# A minibinder against nucleoid-associated protein DEFDS_0142

The binder covered a methionine- and glutamine-rich face of the N-terminal helix of the bacterial nucleoid-associated protein DEFDS_0142, along with hydrophobic residues near its C-terminus. The starting design met this surface mainly through its helices 2 and 3.

Target sequence: MNIQQLMKQAQKMQKKMLEMQEEAAKEVVEASAGGGMVTVKVNGKQELVEIKIEKDVVDPEDVEMLQDLVLAAVNEGIKKSQELMQEKMSKLTGGMGLNFPGMF

Starting binder: SSPAQRARRAANRGRRERLLAKVFLAFLVDVLEQLRRIFQADPAGVDKREALALLDLLQELLDQAGYYQEGFHRRVDELVRRIRAA

This is the structural model for those sequences.
Amino acid sequence: MNIQQLMKQAQKMQKKMLEMQEEAAKEVVEASAGGGMVTVKVNGKQELVEIKIEKDVVDPEDVEMLQDLVLAAVNEGIKKSQELMQEKMSKLTGGMGLNFPGMF
Amino acid sequence: SSPAQRARRAANRGRRERLLAKVFLAFLVDVLEQLRRIFQADPAGVDKREALALLDLLQELLDQAGYYQEGFHRRVDELVRRIRAA
């Protein structure tokens, strides 16, 4: 096999990984804090796509509580997004043993 | 960073490595080995630009997967140096 053929194989793998990442971007995970007082949605690219804050947690005299709940919800959302991506990568590698003809 | 933080990062890295290592790393290692054999058989006949671009892509694929493997990166770096020196 020559270098150009090796390059085509590597580029095909890159295309498959990029396609998987784009599919993950369409998936959304949800996380909340404070019993639902702050809820976030995060896509598989770790982008926040929605945040919802209940009026009852908005208190000008206690901004730190709101900040803590937002941080907790966002951090949990990011964690779930990372787990989603890791699961997709696991399925890609676990299923690709037969998807690399001539490589093994 | 603290020793506990370093241990946690290492454990998380190890978990991702197991999830990816069976097929993906084997693919990257096989491509790297094939390139190394092509270069060793005819160093003057190898297009350096294409060879270096392939090595770059292999490292990028590993990085895009969120997977760091020091031994693989070191083998790539060694071959890069040999190609540039030829």

None of these binders was made or assayed, so all structures and binding effects are predictions. Each mutant was built on the running best, initially the starting binder, and compared with it.

## The central helix face and the loop before helix 2

D30L with L57D was predicted to be severely damaging and was dropped. Binder D30 had no consistent partner, whereas L57 had lain against target A10, Q11 and Q14. The mutant could not be placed reliably on the target. Burying a carboxylate at 57 was a plausible cause, although the two mutations were not separated.

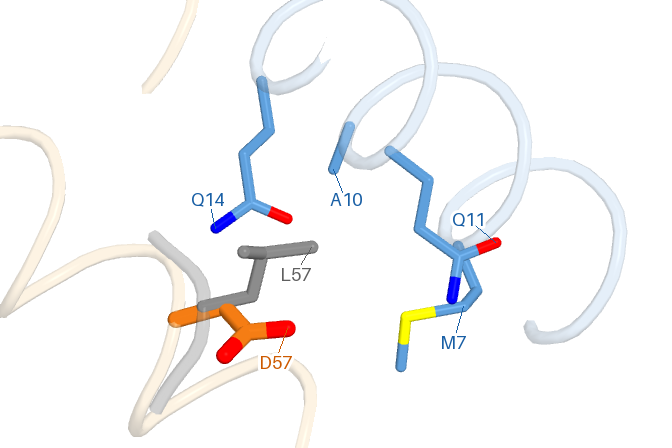
L57D overlaid on the earlier pose near target M7, A10, Q11 and Q14, with the old side chain gray, the new one orange and target residues blue. Throughout, dashed lines are the polar contacts of just the one model drawn; the text counts only contacts that most of the models share.

F24I was expected to help, and this mutant became the running best. The phenylalanine had touched target M13, M17 and T93; isoleucine kept only M17. Binder L19 gained target M89, while binder V23 lost target F100. The smaller, branched side chain may have let helix 2 settle differently.

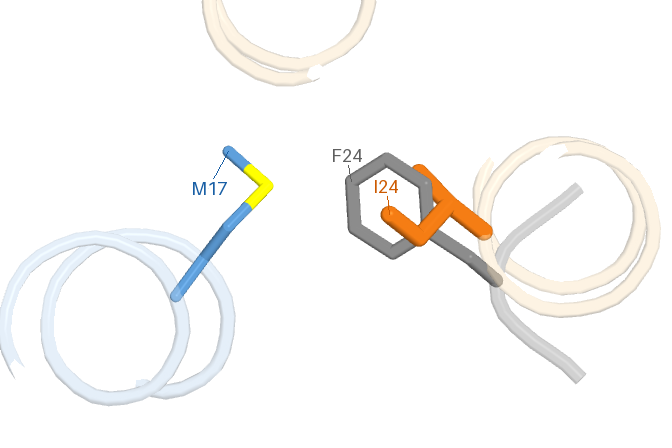
F24I beside target M17, with the earlier binder overlaid on the mutant's pose.

R18T was predicted to strengthen binding and was carried forward. The loop arginine had no lasting contact, and threonine only grazed target Q46. Elsewhere, binder L20 reached target M17 and Q21, and binder Q64 reached target L18, suggesting an indirect benefit through the seating of the helices.

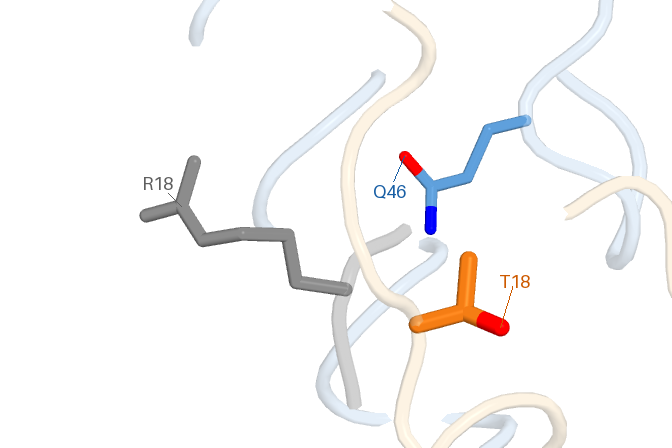
R18T beside target Q46, with the earlier binder overlaid on the mutant's pose.

Together, E17P and L19P were predicted to be advantageous, and both were kept. Position 17 went from no stable contact to brushing target Q46 and Q82. Position 19 retained target Q86 and exchanged M89 for Q82 and M85. Binder T18 now rested on target K45 and Q46. Proline restricts the backbone, so the pair may have steadied the loop and the start of helix 2.

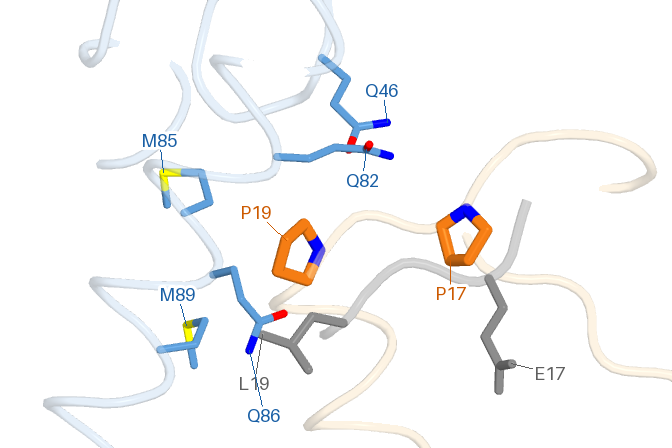
E17P and L19P with target Q46, Q82, M85, Q86 and M89.

## The target's N-terminal end

V31K with E50M was predicted to be tolerated without gain, so the running best stood. Position 31 traded packing against target L6 for a hydrogen bond to Q9. Position 50 gave up its hydrogen bond to target Q4, stayed against that residue and added I3. These opposite trades may have cancelled, or both may have mattered little.

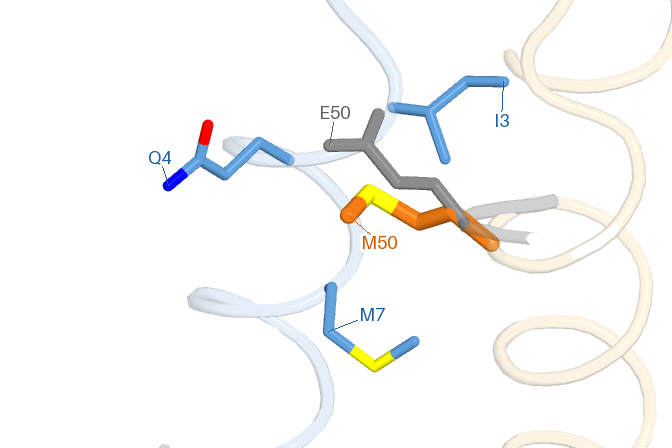
E50M with target I3, Q4 and M7.

E50L alone was expected to neither help nor hurt, and was not kept. Like methionine, leucine lay against target I3 and Q4 without the glutamate's hydrogen bond. Polar and hydrophobic contacts seemed roughly interchangeable here.

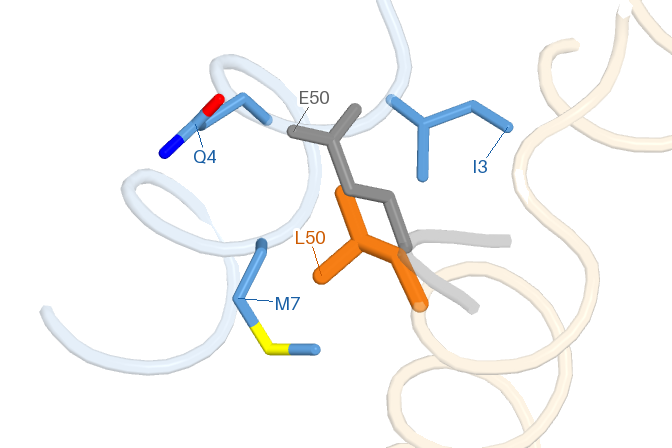
E50L with target I3, Q4 and M7.

A53Y left predicted binding about the same and was set aside. Tyrosine made fuller contact with target M7 than alanine had, but binder L20 lost target M17 and binder L57 lost target Q11, possibly offsetting the gain.

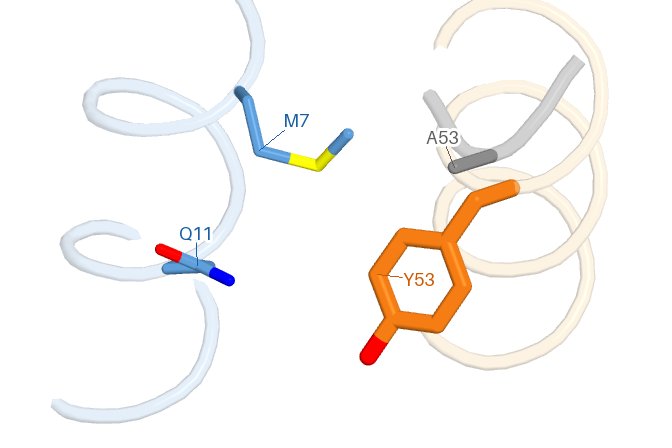
A53Y with target M7 and Q11.

L54Y was predicted to weaken binding sharply and was discarded. Tyrosine retained the leucine's contacts with target L6 and M7 and added A10. However, binder L20, F27 and V31 lost target M17, A10 and L6, respectively. The larger ring probably crowded a site sized for leucine and displaced helix 2.

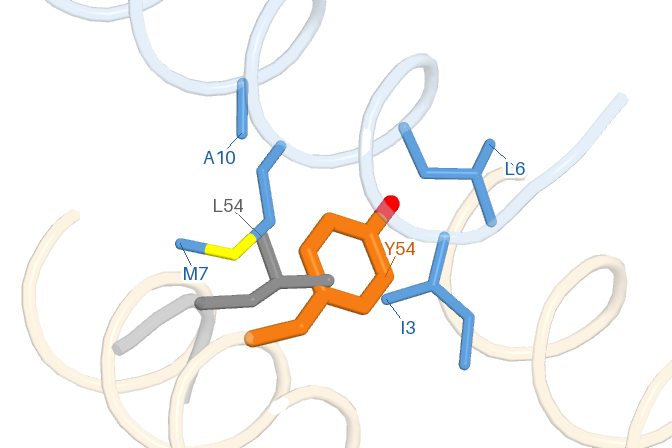
L54Y with target I3, L6, M7 and A10.

## The loop beside target K45 and Q46

T18H was expected to hurt badly, so threonine stayed. Histidine left target K45 and Q46 for M89, while binder P19 lost target M85 and binder L20 lost target M17. Compact threonine apparently fitted this loop better than either histidine or the original arginine.

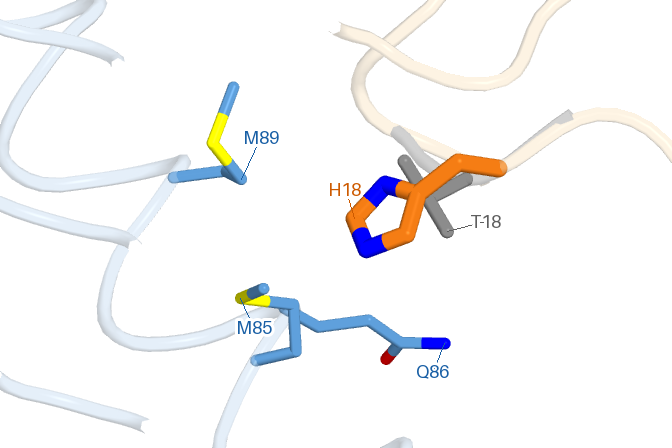
T18H with target M85, Q86 and M89, the earlier binder overlaid on the mutant's pose.

The mutant combining P19A and A65S was predicted to bind more weakly and was not retained. Position 19 kept target M85 and Q86 but shifted from Q82 to M89. Serine at 65, like alanine, only skimmed target M17 and Q21. Lost proline rigidity or serine's lower helix propensity could have been responsible.

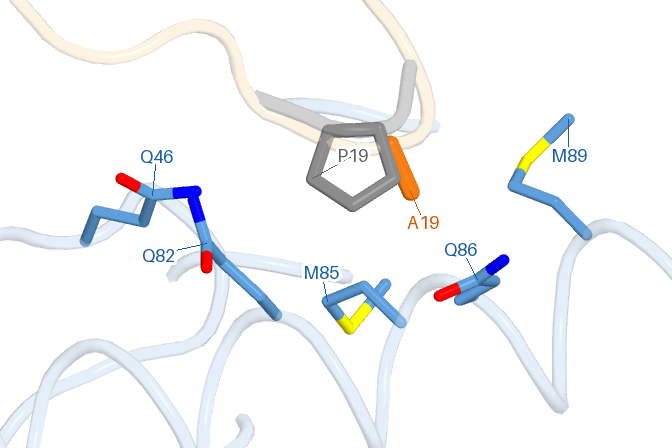
P19A with target Q46, Q82, M85, Q86 and M89.

P17H was predicted to be damaging, and proline remained. Faint contacts with target Q46 and Q82 gave way to a backbone hydrogen bond to Q46, while binder L20 lost target M17. Proline's effect on loop shape may have been worth more than the added bond.

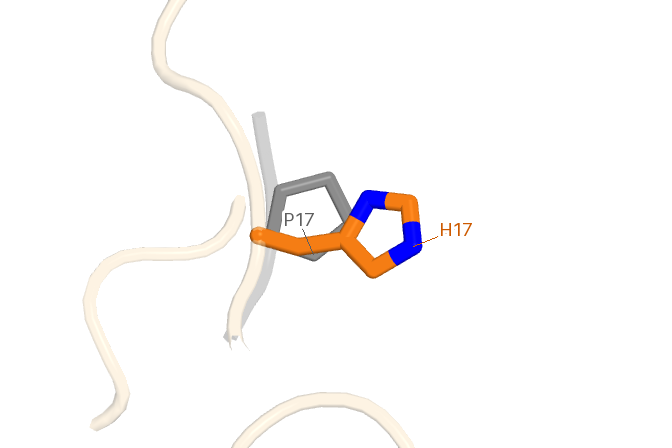
P17H, with no target residue near enough to be drawn.

## Along the target's N-terminal helix and its flanks

Q34M with L61M was predicted to strengthen binding, and both entered the running best. Position 34 lay against target L6 before and after. Position 61 kept target M13 and Q14 and moved from M17 to A10, while binder L20 lost target M17 and binder F27 lost target Q9. Flexible methionine may have fitted the shallow surface around the target's alanine more closely.

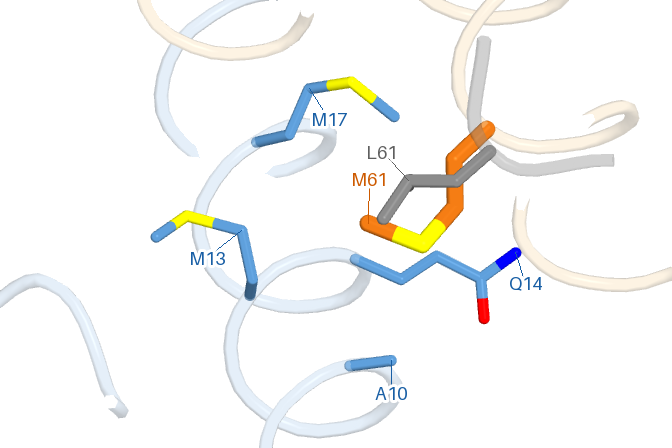
L61M with target A10, M13, Q14 and M17.

Pairing A51V with A65G was expected to hurt, and neither was adopted. Valine pressed more fully on target I3, but binder L35, I38 and E50 lost their packing against target I3, N2 and Q4, respectively. Position 65 stayed marginal to target M17 and Q21. Valine may have crowded its neighbours, or glycine may have loosened helix 3.

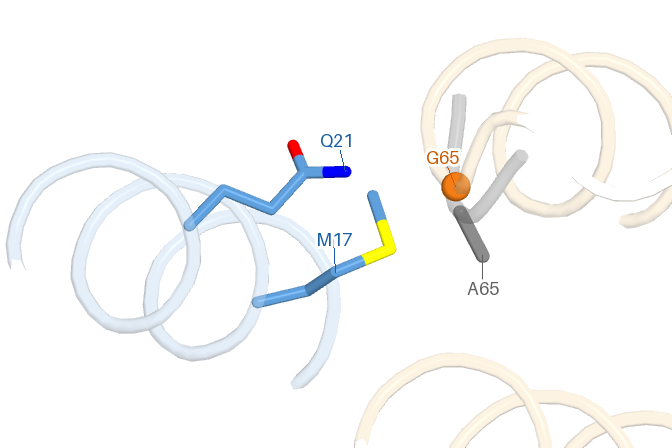
A65G with target M17 and Q21.

For I24M with L57R, the prediction was a large loss of binding, so the running best was unchanged. Position 24 still met target M13 and M17. Arginine gave up the leucine's contacts with target A10 and Q11, reaching M7 and hydrogen-bonding to Q14 instead. Alongside L57D, this suggested that either charge was unwelcome at 57, though neither was tried alone.

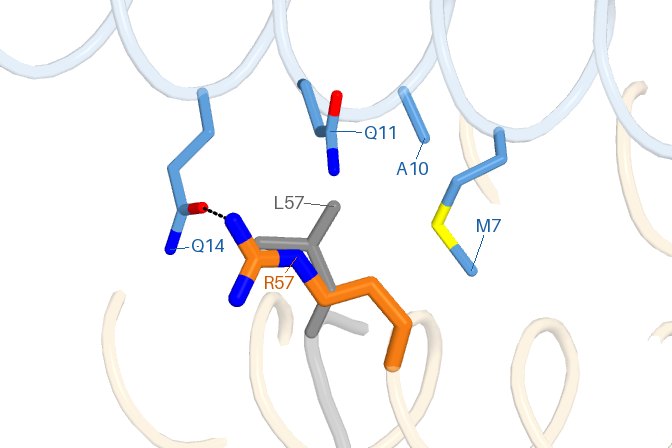
L57R with target M7, A10, Q11 and Q14.

The reversion M34Q was predicted to be tolerated, with no clear change, and M34 stayed. Both side chains rested on target L6, and binder F27 regained target Q9. This pointed to L61M as the main source of the earlier pair's advantage.

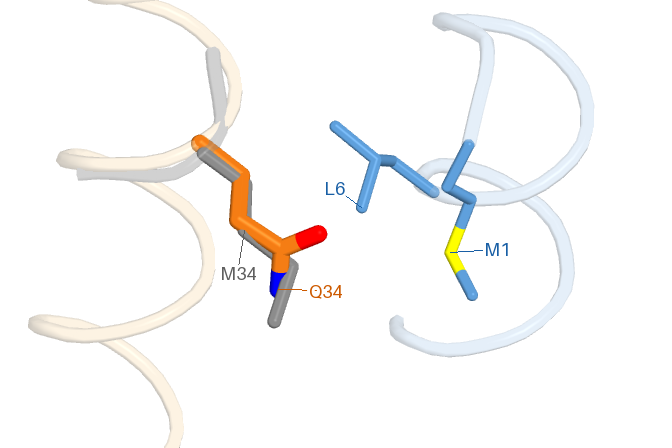
M34Q with target M1 and L6.

F27I and Q64W together were predicted to be highly damaging and were rejected. Position 27 kept target M13 and M103 but exchanged A10 for T93. Tryptophan covered target M17, L18 and Q21 and hydrogen-bonded to Q21, but lacked the glutamine's bond to Q14. Binder R16 and T18 also lost their hold on the target's K45–Q46 loop, so the new packing may have come at that site's expense.

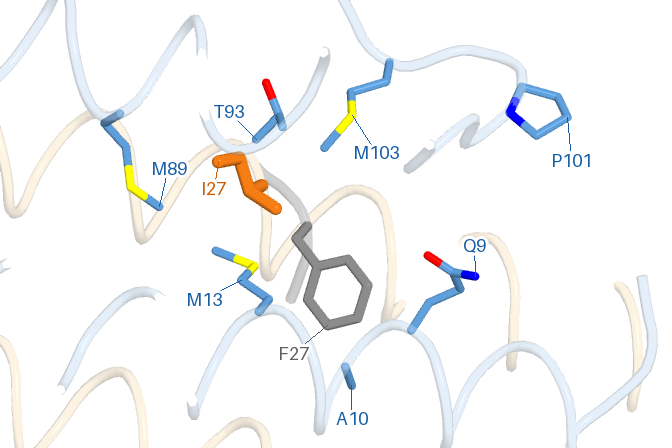
F27I with nearby target residues, including A10, M13, T93 and M103.

V31L with A65D was expected to hurt greatly and was left behind. Valine had grazed target L6, whereas leucine reached A10, and aspartate formed a hydrogen bond to target Q21, which alanine had only brushed. Binder R16 lost its bond to target Q46, and binder I24 lost target M13. Extra bulk at 31 or charge at 65 could have shifted the binder.

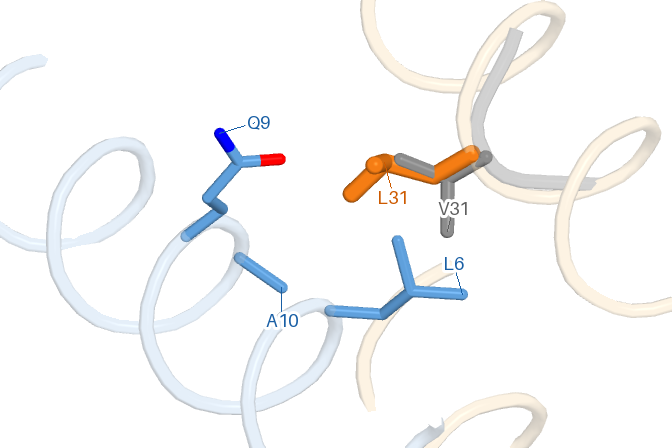
V31L with target L6, Q9 and A10.

R15H with F27I was predicted to weaken binding, and neither was kept. Histidine lost the arginine's slight contact with target K45. Isoleucine kept target M13 but swapped A10 and M103 for M17 and F104, and binder M61 also lost target A10. Both mutants containing F27I thus fared poorly, suggesting that the ring mattered, although each carried another mutation.

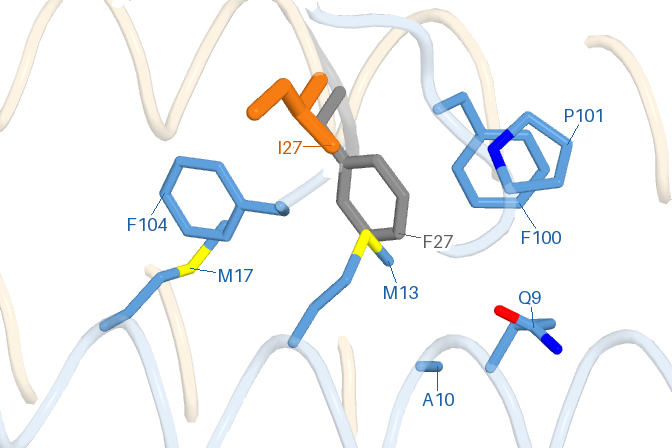
F27I with nearby target residues, including A10, M13, M17 and F104.

Combining R16L and Q64Y was predicted to be very damaging, and the running best was retained. Binder R16 had lain against target I78 and made a backbone hydrogen bond to Q46; leucine turned to target M17 and Q21. Tyrosine covered target M17, L18 and Q21 without the glutamine's hydrogen bonds to Q14 and Q21. Added packing apparently could not replace these polar contacts, though each mutation's share was unresolved.

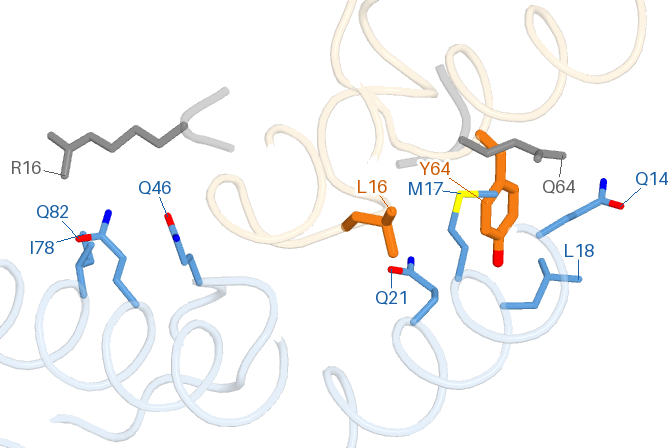
R16L and Q64Y with target Q14, M17, L18, Q21, Q46, I78 and Q82.

## The whole interface

The best design overall carried E17P, R18T, L19P, F24I, Q34M and L61M. It was predicted to bind far better than the start, with a confidently modelled interface.

Final binder: SSPAQRARRAANRGRRPTPLAKVILAFLVDVLEMLRRIFQADPAGVDKREALALLDLLQEMLDQAGYYQEGFHRRVDELVRRIRAA

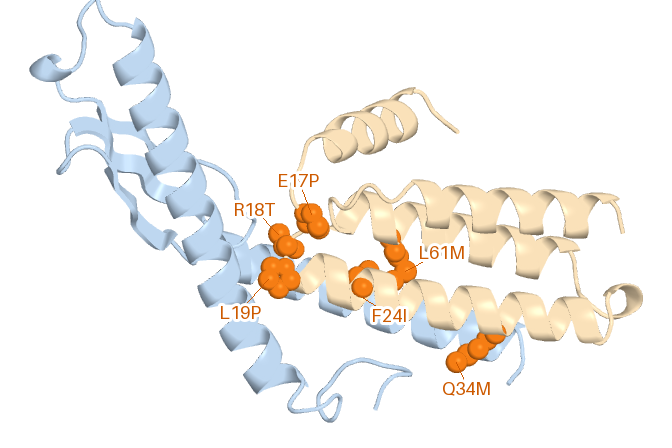
The final complex, with the target pale blue, the binder pale orange and side chains that differ from the start as orange spheres.

The predictions favored a closely fitted hydrophobic strip along the target's N-terminal helix. Binder L35 and I38 covered target I3, binder L54 covered target L6 and M7, and binder I24, F27, L57 and M61 covered the target face from A10 to M17. Isoleucine was preferred to phenylalanine at 24, and methionine apparently to leucine at 61. Binder positions 34, 50 and 53 accepted the alternatives tried.

Beyond that strip, they favored prolines at binder 17 and 19 around a compact T18, with R16 and T18 holding the target's K45–Q46 loop. Hydrophobic binder L20 and V23 met target M89 and F100, and binder Q64 hydrogen-bonded to target Q14 and Q21. The clearest things to avoid in the binder were tyrosine at 54 and histidine at 17 or 18. On the weaker evidence of paired mutations, the predictions also disfavored charge at 57, aromatic residues at 64, losing the ring at 27 and replacing alanine at 65.